Student: How does a binder grip a surface where greasy side chains lie among charged ones? That is the problem on Immunity protein 21 from Streptosporangiales, here facing an 89-residue helical minibinder.

Target: MSEAPIAFGFVAHYAGRSYAAALSGDPEEVVLFSEEPVEGFTAAAGYWRRTVPRTDLSWLVLVRTVASFGGEPCVVLDEDDDGLHIAYTGHNGLKAEALGYWPVDHGAYEVVVPREEVLSIRVERVPVPLPPEPEREG

Starting binder: QYYFFYYIIAEALIFPARRALRELGLEESYYLFDLLYRYILVIARGYYYDDDDYYFYEILEEFDEEEIEELEELFERLQFYYFRRNRRR

Predicted structure:
């Protein structure tokens, strides 16, 4: 498991090892990924996977590359020949539009800008807390 | 404070899934994208609980069991796809 310069995803620590992870429709469970066969994992379409309970994890974090553009917060989603593909993580759409972002769907704002215009690029690790217990049905 | 966490989770699921769909050539289907987007919001809501658990179930009522299974498989594939390609540099 290695960290890429443009990082964005979940990482879980399970049974003494770190795995790339996915969230699922059941917040009590997490899917672990592996590109190689690992005991207890099942083959899927091009990868190996294992569903485990959240309670079996030592920790679960969201890893993301955060930065600043135009004095506002963003996340870096990709880098290619056109520049850095960033998404606005502030909560003011007027500011996003003034900075040249495009609304891409449902209040999300993205834009491609030259790398040198994006400042303070760093990897952030955000712990994912357990969801609160739902009220039980009788 | 807690709906700040909801936005972080929702963004973390939506932005990569949208980019993966585009790269896989699936974005052109408004219906598929709209279904996935709504499903992602359900998942993000599950990691952020207000005392309104039934909002979560209200959104799920829009899908039958086969659709939910298909969306779960798709969503998992999109998360793996995005993870793998981010390792390419």
């Amino acid at each position: 498991m290695s960290e890429a310069p443009i990082a964005f995803g979940f990482v879980a620590h399970y049974a003494g090892r770190s795995y790339a992870a996915a969230l699922s429709g059941d917040p009590e469970e997490v899917v672990l990924f592996s590109e190689e066969p690992v005991e207890g994992f099942t083959a899927a379409a091009g990868y190996w996977r294992r569903t485990v309970p959240r309670t079996d994890l030592s920790w679960l974090v969201l890893v993301r590359t955060v930065a600043s553009f135009g004095g506002e917060p963003c996340v870096v989603l990709d880098e290619d020949d056109d520049g850095l593909h960033i998404a606005y993580t502030g909560h003011n759409g007027l500011k996003a539009e003034a900075l040249g972002y495009w609304p891409v769907d449902h209040g999300a704002y993205e834009v491609v800008v030259p790398r040198e215009e994006v400042l303070s690029i760093r990897v952030e690790r955000v712990p994912v807390p357990l969801p609160p217990e739902p009220e039980r049905e009788g | 404070q807690y709906y700040f966490f909801y936005y972080i989770i929702a963004e973390a699921l939506i932005f990569p899934a949208r980019r993966a769909l585009r790269e896989l050539g699936l974005e052109e289907s408004y219906y598929l994208f709209d279904l996935l987007y709504r499903y992602i919001l359900v998942i993000a809501r599950g990691y952020y609980y207000d005392d309104d658990d039934y909002y979560f179930y209200e959104i799920l009522e829009e899908f039958d069991e086969e659709e939910i299974e298909e969306l779960e498989e798709l969503f998992e594939r999109l998360q793996f796809y995005y993870f793998r390609r981010n390792r390419r540099r």

Tutor: It has to cover the nonpolar patches without stranding charges. Every structure here is computed, and every verdict on binding comes from a prediction, not a measurement. Each variant is compared with its parent, the best design so far.

Student: Binder Gly46 grazes target Pro27 and Pro131, and binder Tyr47 meets target Leu23, Pro27 and Val128. True or false: G46Y with Y47M would favor binding.

Tutor: False; it is predicted to disfavor binding. Tyr46 reaches target Pro27, while Met47 keeps only Leu23. Crowding where glycine sat is one possible cause.

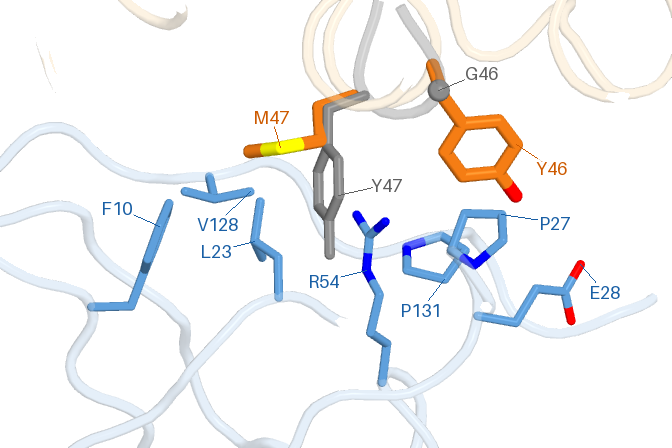
Y47M and G46Y near target Leu23, Pro27 and Val128, with old side chains gray, new ones orange and target residues blue. The close-ups each come from a single predicted structure, whose polar contacts are dashed; the text follows the consensus of the predictions, so the two can differ.

Student: Binder Ile8 brushes target Leu62 and Arg64, and binder Pro16 rests on target Phe8. Tell me what I8D with P16K does to affinity.

Tutor: It lowers the predicted affinity. Asp8 forms a salt bridge with target Arg64, and Lys16 still meets Phe8. Bringing charges beside nonpolar surface may cost more than the bridge repays.

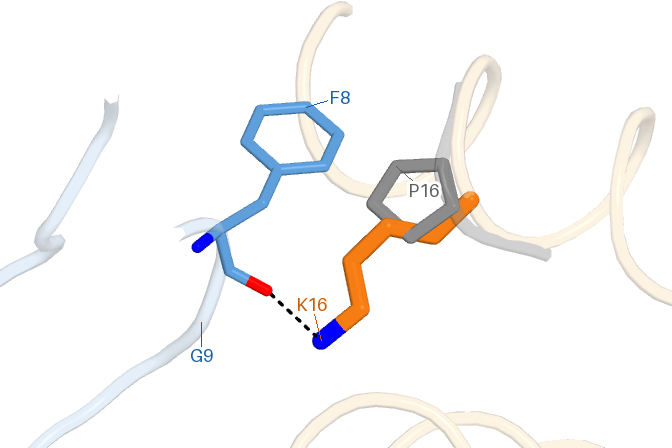
P16K beside target Phe8 and Gly9.

Student: Binder Ile9 touches target Phe10. Binder Gln79 touches target Ala22 and Phe33 and hydrogen-bonds to the Leu23 backbone. I9T with Q79Y would impair recognition. True?

Tutor: True, and severely, in the prediction. No reliable bound arrangement emerges, so there are no new contacts to read. Threonine may offer too little nonpolar surface, or tyrosine too much bulk.

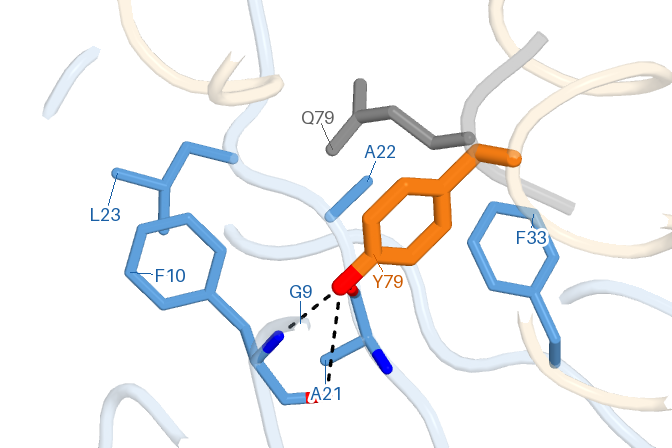
Q79Y among target Ala22, Leu23 and Phe33.

Student: Binder Ala12 sits against target Phe8 and Leu62, and binder Tyr39 hydrogen-bonds to the target's Gly25 backbone. Does A12G with Y39L bind more tightly?

Tutor: No; modelled binding is weaker. Both new residues only skim those partners. Glycine probably leaves a gap and loosens the helix, and leucine's side chain cannot hydrogen-bond.

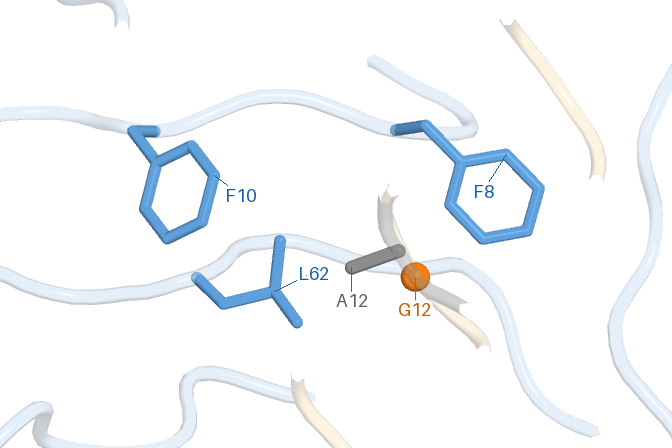
A12G near target Phe8, Phe10 and Leu62.

Student: Binder Phe5 lies on target Val128 and Pro129, and binder Arg85 pairs with target Asp78. Is F5Y with R85Y worth it?

Tutor: Probably not; binding is predicted to fall. Tyr5 keeps only target Pro129, and Tyr85 hydrogen-bonds to Asp78 in place of the salt bridge. Giving up that charge pairing plausibly contributes.

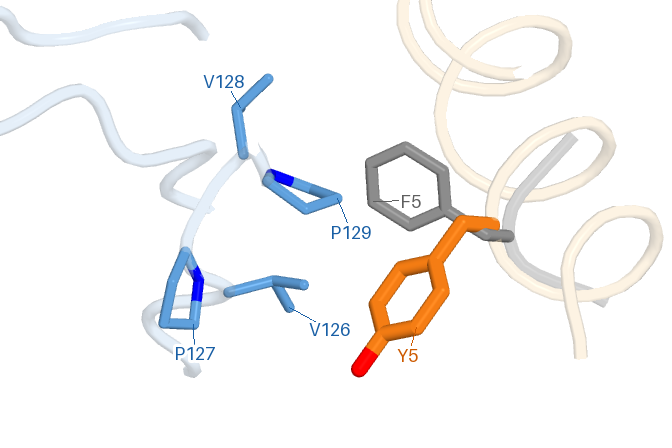
F5Y beside target Val126, Val128 and Pro129.

Student: Binder Ala12 meets target Phe8 and Leu62, binder Phe80 meets target Phe33, Glu35 and Tyr47, and binder Phe83 meets target Ala20. True or false: A12S, F80W and F83Y together would favor binding.

Tutor: True, by the prediction, and this becomes the parent. All keep their partners, and Ser12 adds a hydrogen bond to target Arg64. A small hydroxyl there and a broader ring at 80 could both help, but their effects are not separated.

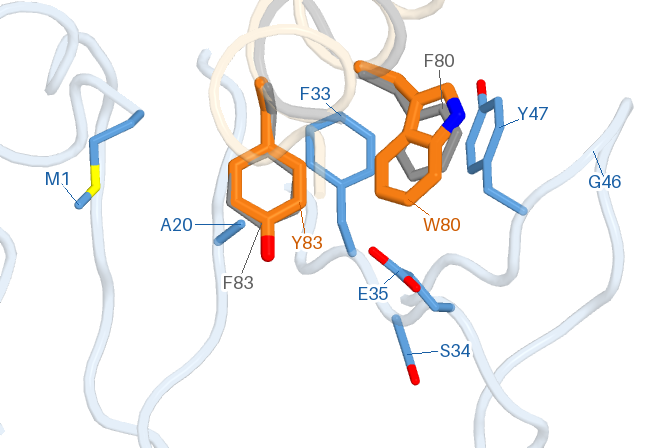
F80W and F83Y by target Ala20, Phe33, Glu35 and Tyr47.

Student: Binder Glu23 is near the like charge of target Asp78, and binder Tyr49 touches target Pro132. What does E23R with Y49F do to affinity?

Tutor: Predicted affinity drops. Arg23 bridges to target Asp78, but binder Arg19 stops nestling against that aspartate, and Phe49 has no stable partner. With binder arginines already serving Asp78, another may add little.

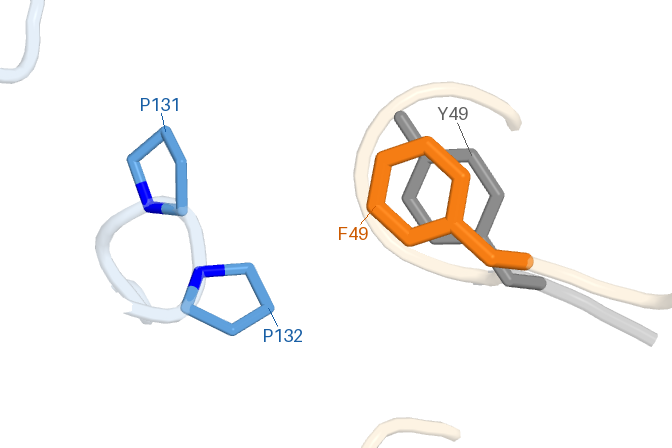
Y49F near target Pro131 and Pro132.

Student: Binder Glu11 pairs with target Arg64 and touches Thr89. Binder Glu76 lies against target Phe33, Tyr47 and Arg49, hydrogen-bonding to the tyrosine and pairing with the arginine. Would E11V with E76D impair recognition?

Tutor: Yes, predicted recognition suffers greatly. Val11 loses the salt bridge. Asp76 keeps its polar bonds but no longer packs against target Tyr47. The lost bridge is a likely contributor, though the shorter acid may matter too.

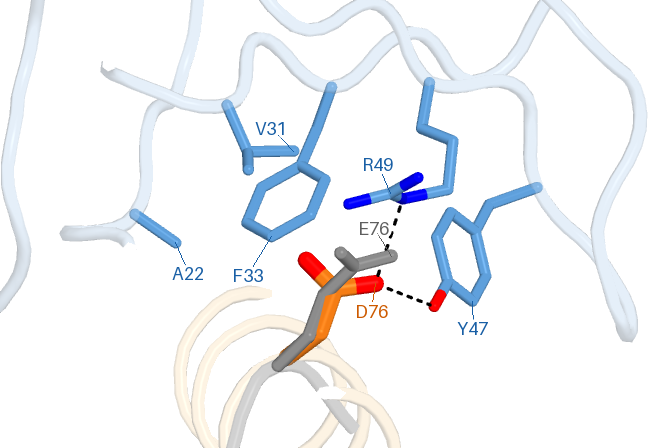
E76D among target Phe33, Tyr47 and Arg49.

Student: Binder Ser12 lies by target Phe8, Leu62 and Arg64, binder Glu76 pairs with target Arg49, and binder Tyr83 covers target Ala20. Does combining S12R, E76K and Y83I tighten binding?

Tutor: No; predicted binding is far weaker, and no trustworthy complex forms. Arg12 and Lys76 would each face a target arginine, so repulsion is a reasonable guess, along with crowding at 12.

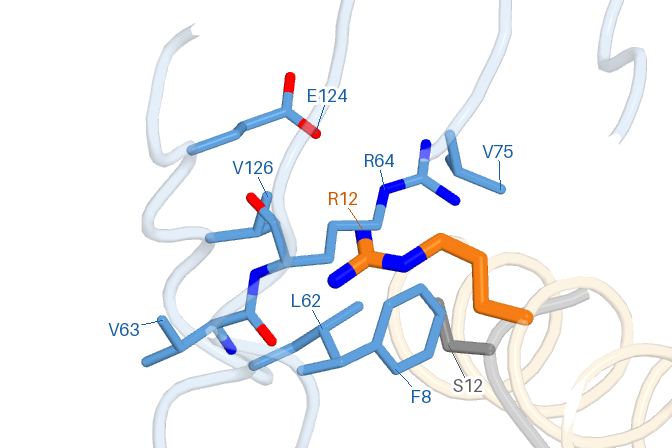
S12R, with the variant laid onto the earlier design's pose, near target Phe8, Leu62 and Arg64.

Student: Binder Tyr47 now touches target Leu23, Arg54 and Val128. Binder Tyr82 touches target Phe8 and Leu77, hydrogen-bonding to the latter's backbone. Is Y47K with Y82V worthwhile?

Tutor: Probably not; a loss of binding is expected. Lys47 meets only target Pro27, and Val82 only Phe8. Valine seems too short to span that site, and it has no hydroxyl.

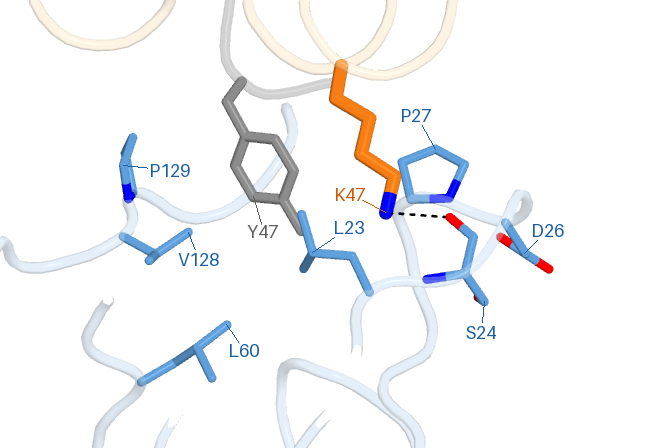
Y47K near target Leu23, Pro27 and Val128.

Student: Binder Ile43 lies along target Ser24 and Gly25, binder Tyr82 spans target Phe8 and Leu77, and binder Asn86 bonds to the target's Ile6 backbone. True or false: I43Q, Y82N and N86Q together would favor binding.

Tutor: False; computed binding declines, and the binder shifts. Gln43 merely grazes target Pro27, Asn82 keeps only Phe8, and Gln86 bonds to the Phe8 backbone. Losing the hold on Leu77 again may be part of it.

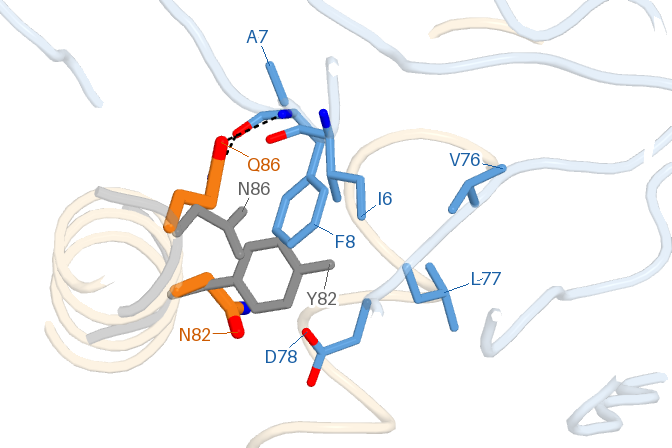
N86Q and Y82N by target Ile6, Phe8 and Leu77.

Student: Binder Phe5 touches target Pro129, binder Ile9 touches target Phe10 and Val128, and binder Gly46 skims target Pro27 and Pro131. Tell me what F5V, I9Y and G46F do to affinity.

Tutor: Together they lower it in the model. Val5 loses steady contact, Tyr9 trades target Phe10 for Leu62, and Phe46 meets Pro27. The new rings apparently fail to make up for the lost packing.

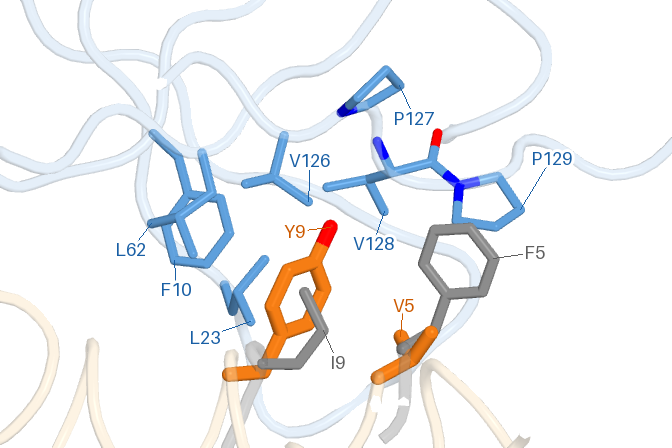
I9Y and F5V near target Phe10, Leu62, Val128 and Pro129.

Student: Neither binder Tyr30 nor binder Ile59 keeps a contact with the target. Y30R with I59M would impair recognition. True?

Tutor: Not true; recognition is predicted to improve, and both carry forward. Neither new residue engages the target, so direct contacts do not explain it. The effect may be indirect, as binder Phe33 now meets target Asp105 and His106, and binder Phe15 regains target Val75.

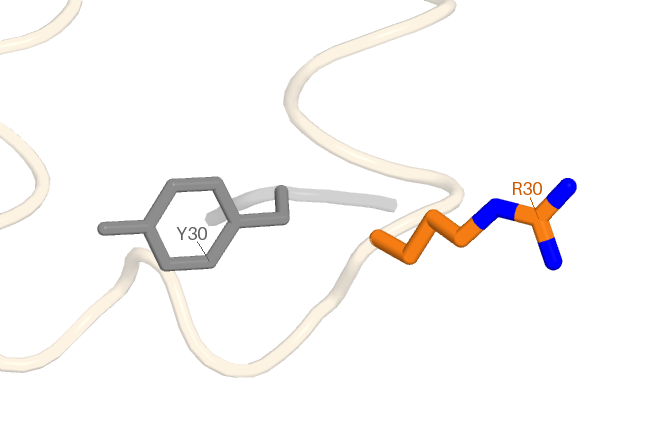
Y30R, with no target residue close enough to be drawn.

Student: In this parent, binder Tyr47 touches target Leu23, Pro27 and Arg54 and hydrogen-bonds to Ser24, Asp26 and Glu29. Binder Phe56 meets target Pro27, and binder Glu72 meets target Gly25. Do Y47E, F56L and E72N together bind more tightly?

Tutor: No; expected binding is weaker. Glu47 keeps target Leu23 and bridges to Arg54, but the loop hydrogen bonds vanish, Leu56 disengages and Asn72 hardly reaches Gly25. Thinner coverage of this loop may outweigh the bridge.

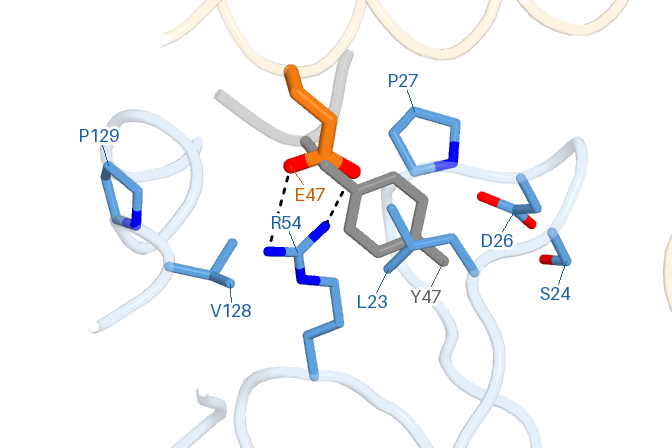
Y47E near target Leu23, Ser24, Pro27 and Arg54.

Student: Binder Leu13 lies against target Phe10 and Leu23, and binder Glu72 against target Gly25. How about L13S with E72A?

Tutor: Probably not worth it; predicted binding falls steeply. The binder moves, Ser13 lands by target Leu77, Ala72 only brushes Gly25, and binder Ser12 loses its bond to target Arg64. Leu13 looks like a hydrophobic anchor, though it is not changed alone.

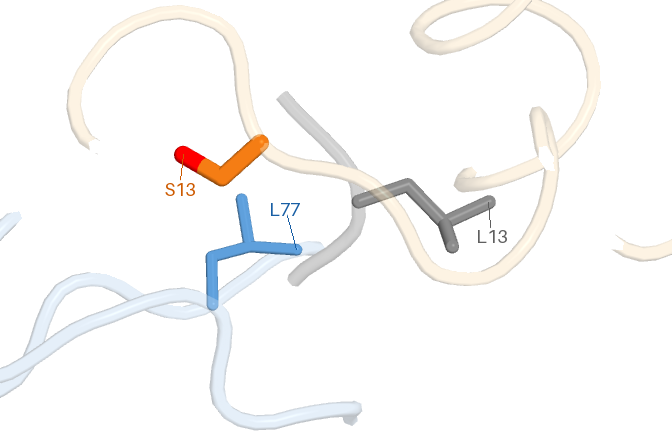
L13S near target Leu77, with the old binder laid onto the new pose.

Student: Binder Tyr31 has no lasting target contact, while binder Tyr47 has that network around target Leu23, Ser24 and Pro27. True or false: Y31E with Y47V would favor binding.

Tutor: True, as modelled, giving a new parent. Glu31 stays out of contact, and Val47 just hydrogen-bonds through its backbone to target Arg54. Binder Ile43 now reaches target Leu23 and Ser24, and binder Tyr49 reaches target Pro27. Perhaps compact valine lets its neighbors settle in, but Glu31 could also be responsible.

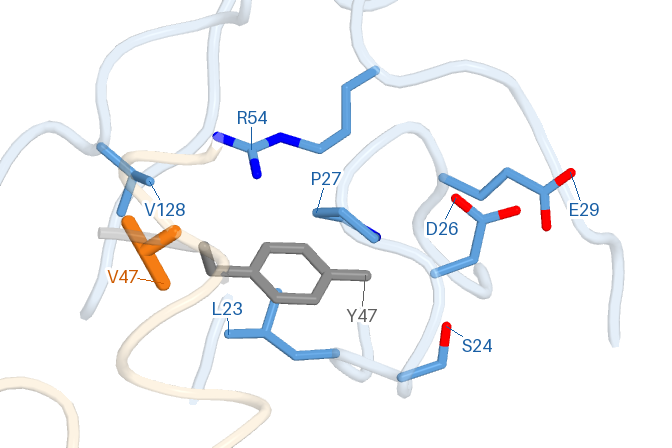
Y47V near target Leu23, Pro27 and Arg54.

Student: Binder Phe15 covers target Val75, Leu77 and Ala87. Binder Tyr39 only grazes target Gly25, as binder Phe75 does target Leu23. What do F15I, Y39W and F75H do to affinity?

Tutor: They leave predicted affinity about unchanged, so the parent stays. Ile15 lets go of target Val75, Trp39 settles on Gly25, and His75 remains marginal. Small gains and losses may cancel.

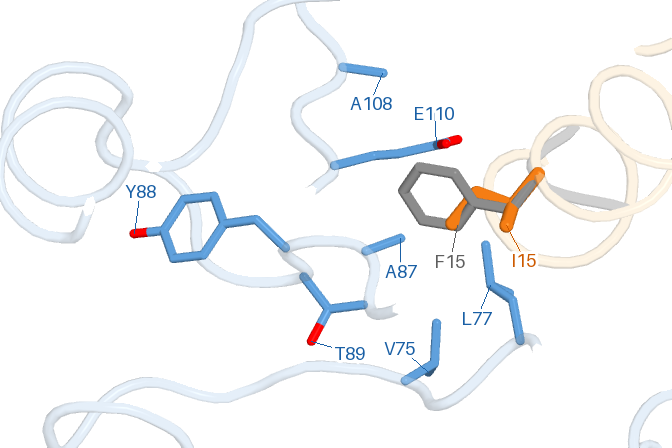
F15I by target Val75, Leu77 and Ala87.

Student: Binder Tyr39 still skims target Gly25, and binder Gln79 meets target Ala22, Phe33 and the Leu23 backbone. Would Y39W with Q79M impair recognition?

Tutor: No; computed recognition stays about steady, and the parent is kept. Trp39 again meets target Gly25, and Met79 keeps only Ala22. Binder Tyr83 gains contacts around target Ile6 and Phe10, which may offset the lost hydrogen bond.

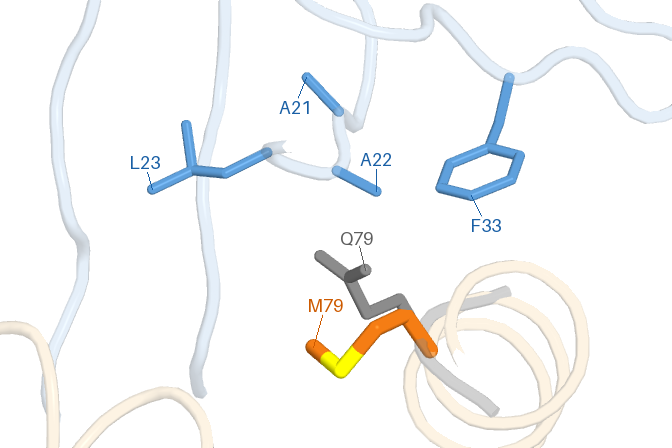
Q79M among target Ala22, Leu23 and Phe33.

Student: Binder Tyr48 touches target Pro129, with binder Tyr39 beside target Gly25 as before. Does Y39D with Y48F bind more tightly?

Tutor: No; predicted binding is much weaker. Neither new residue holds a contact, and binder Glu11 and Ser12 both lose target Arg64. Aspartate may be unwelcome near this acidic loop, but such distant losses have no clear explanation.

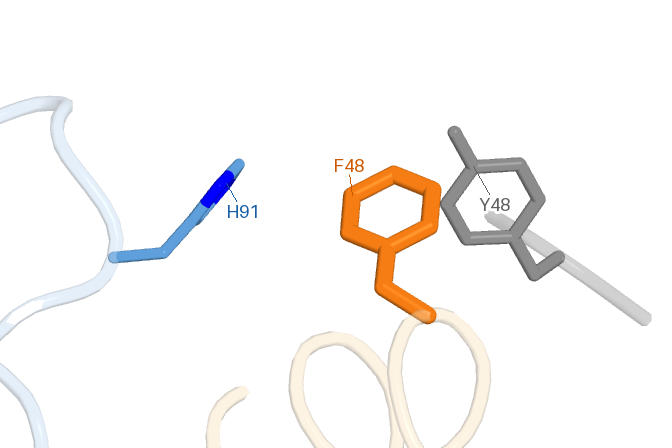
Y48F, with the old binder laid onto the new pose and target His91 drawn.

Student: Which design is best overall?

Tutor: The one carrying A12S, Y30R, Y31E, Y47V, I59M, F80W and F83Y. Its interface is confidently modelled, and it is predicted to bind far better than the start.

Final binder: QYYFFYYIIAESLIFPARRALRELGLEESRELFDLLYRYILVIARGVYYDDDDYYFYEMLEEFDEEEIEELEELFERLQWYYYRRNRRR

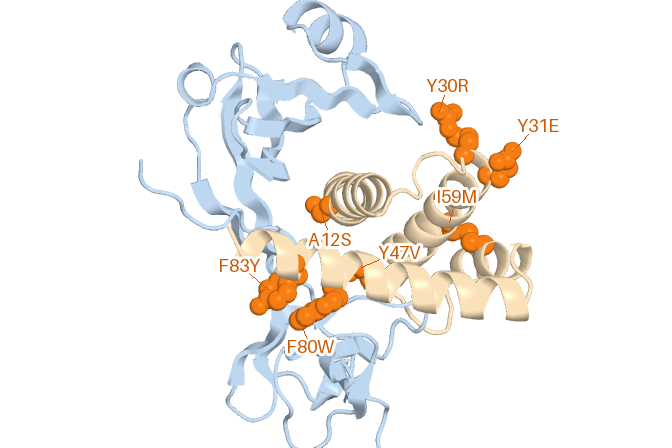
The whole final complex, with the target pale blue, the binder pale orange and side chains that differ from the start as orange spheres.

Student: So what does this target want from a binder?

Tutor: Substitutions come in groups, so single positions are inferences. The predictions favor nonpolar binder residues at 5, 9, 13 and 15, over the target's Pro129, Phe10, Leu23 and Leu77. They favor binder Trp80 by target Phe33, and binder Tyr82 spanning target Phe8 and Leu77. For polar pairing, they favor binder Glu11 and a small Ser12 at target Arg64, binder Glu76 at target Arg49, and binder arginines 19 and 85 at target Asp78. Valine suits binder position 47, at least alongside Glu31, and positions out of contact deserve attention too.

They disfavor shrinking binder Leu13 or Tyr82, rings at 46, an acid at 39, and positive charges facing the target's arginines. They also caution against accepting a new salt bridge at the price of existing packing.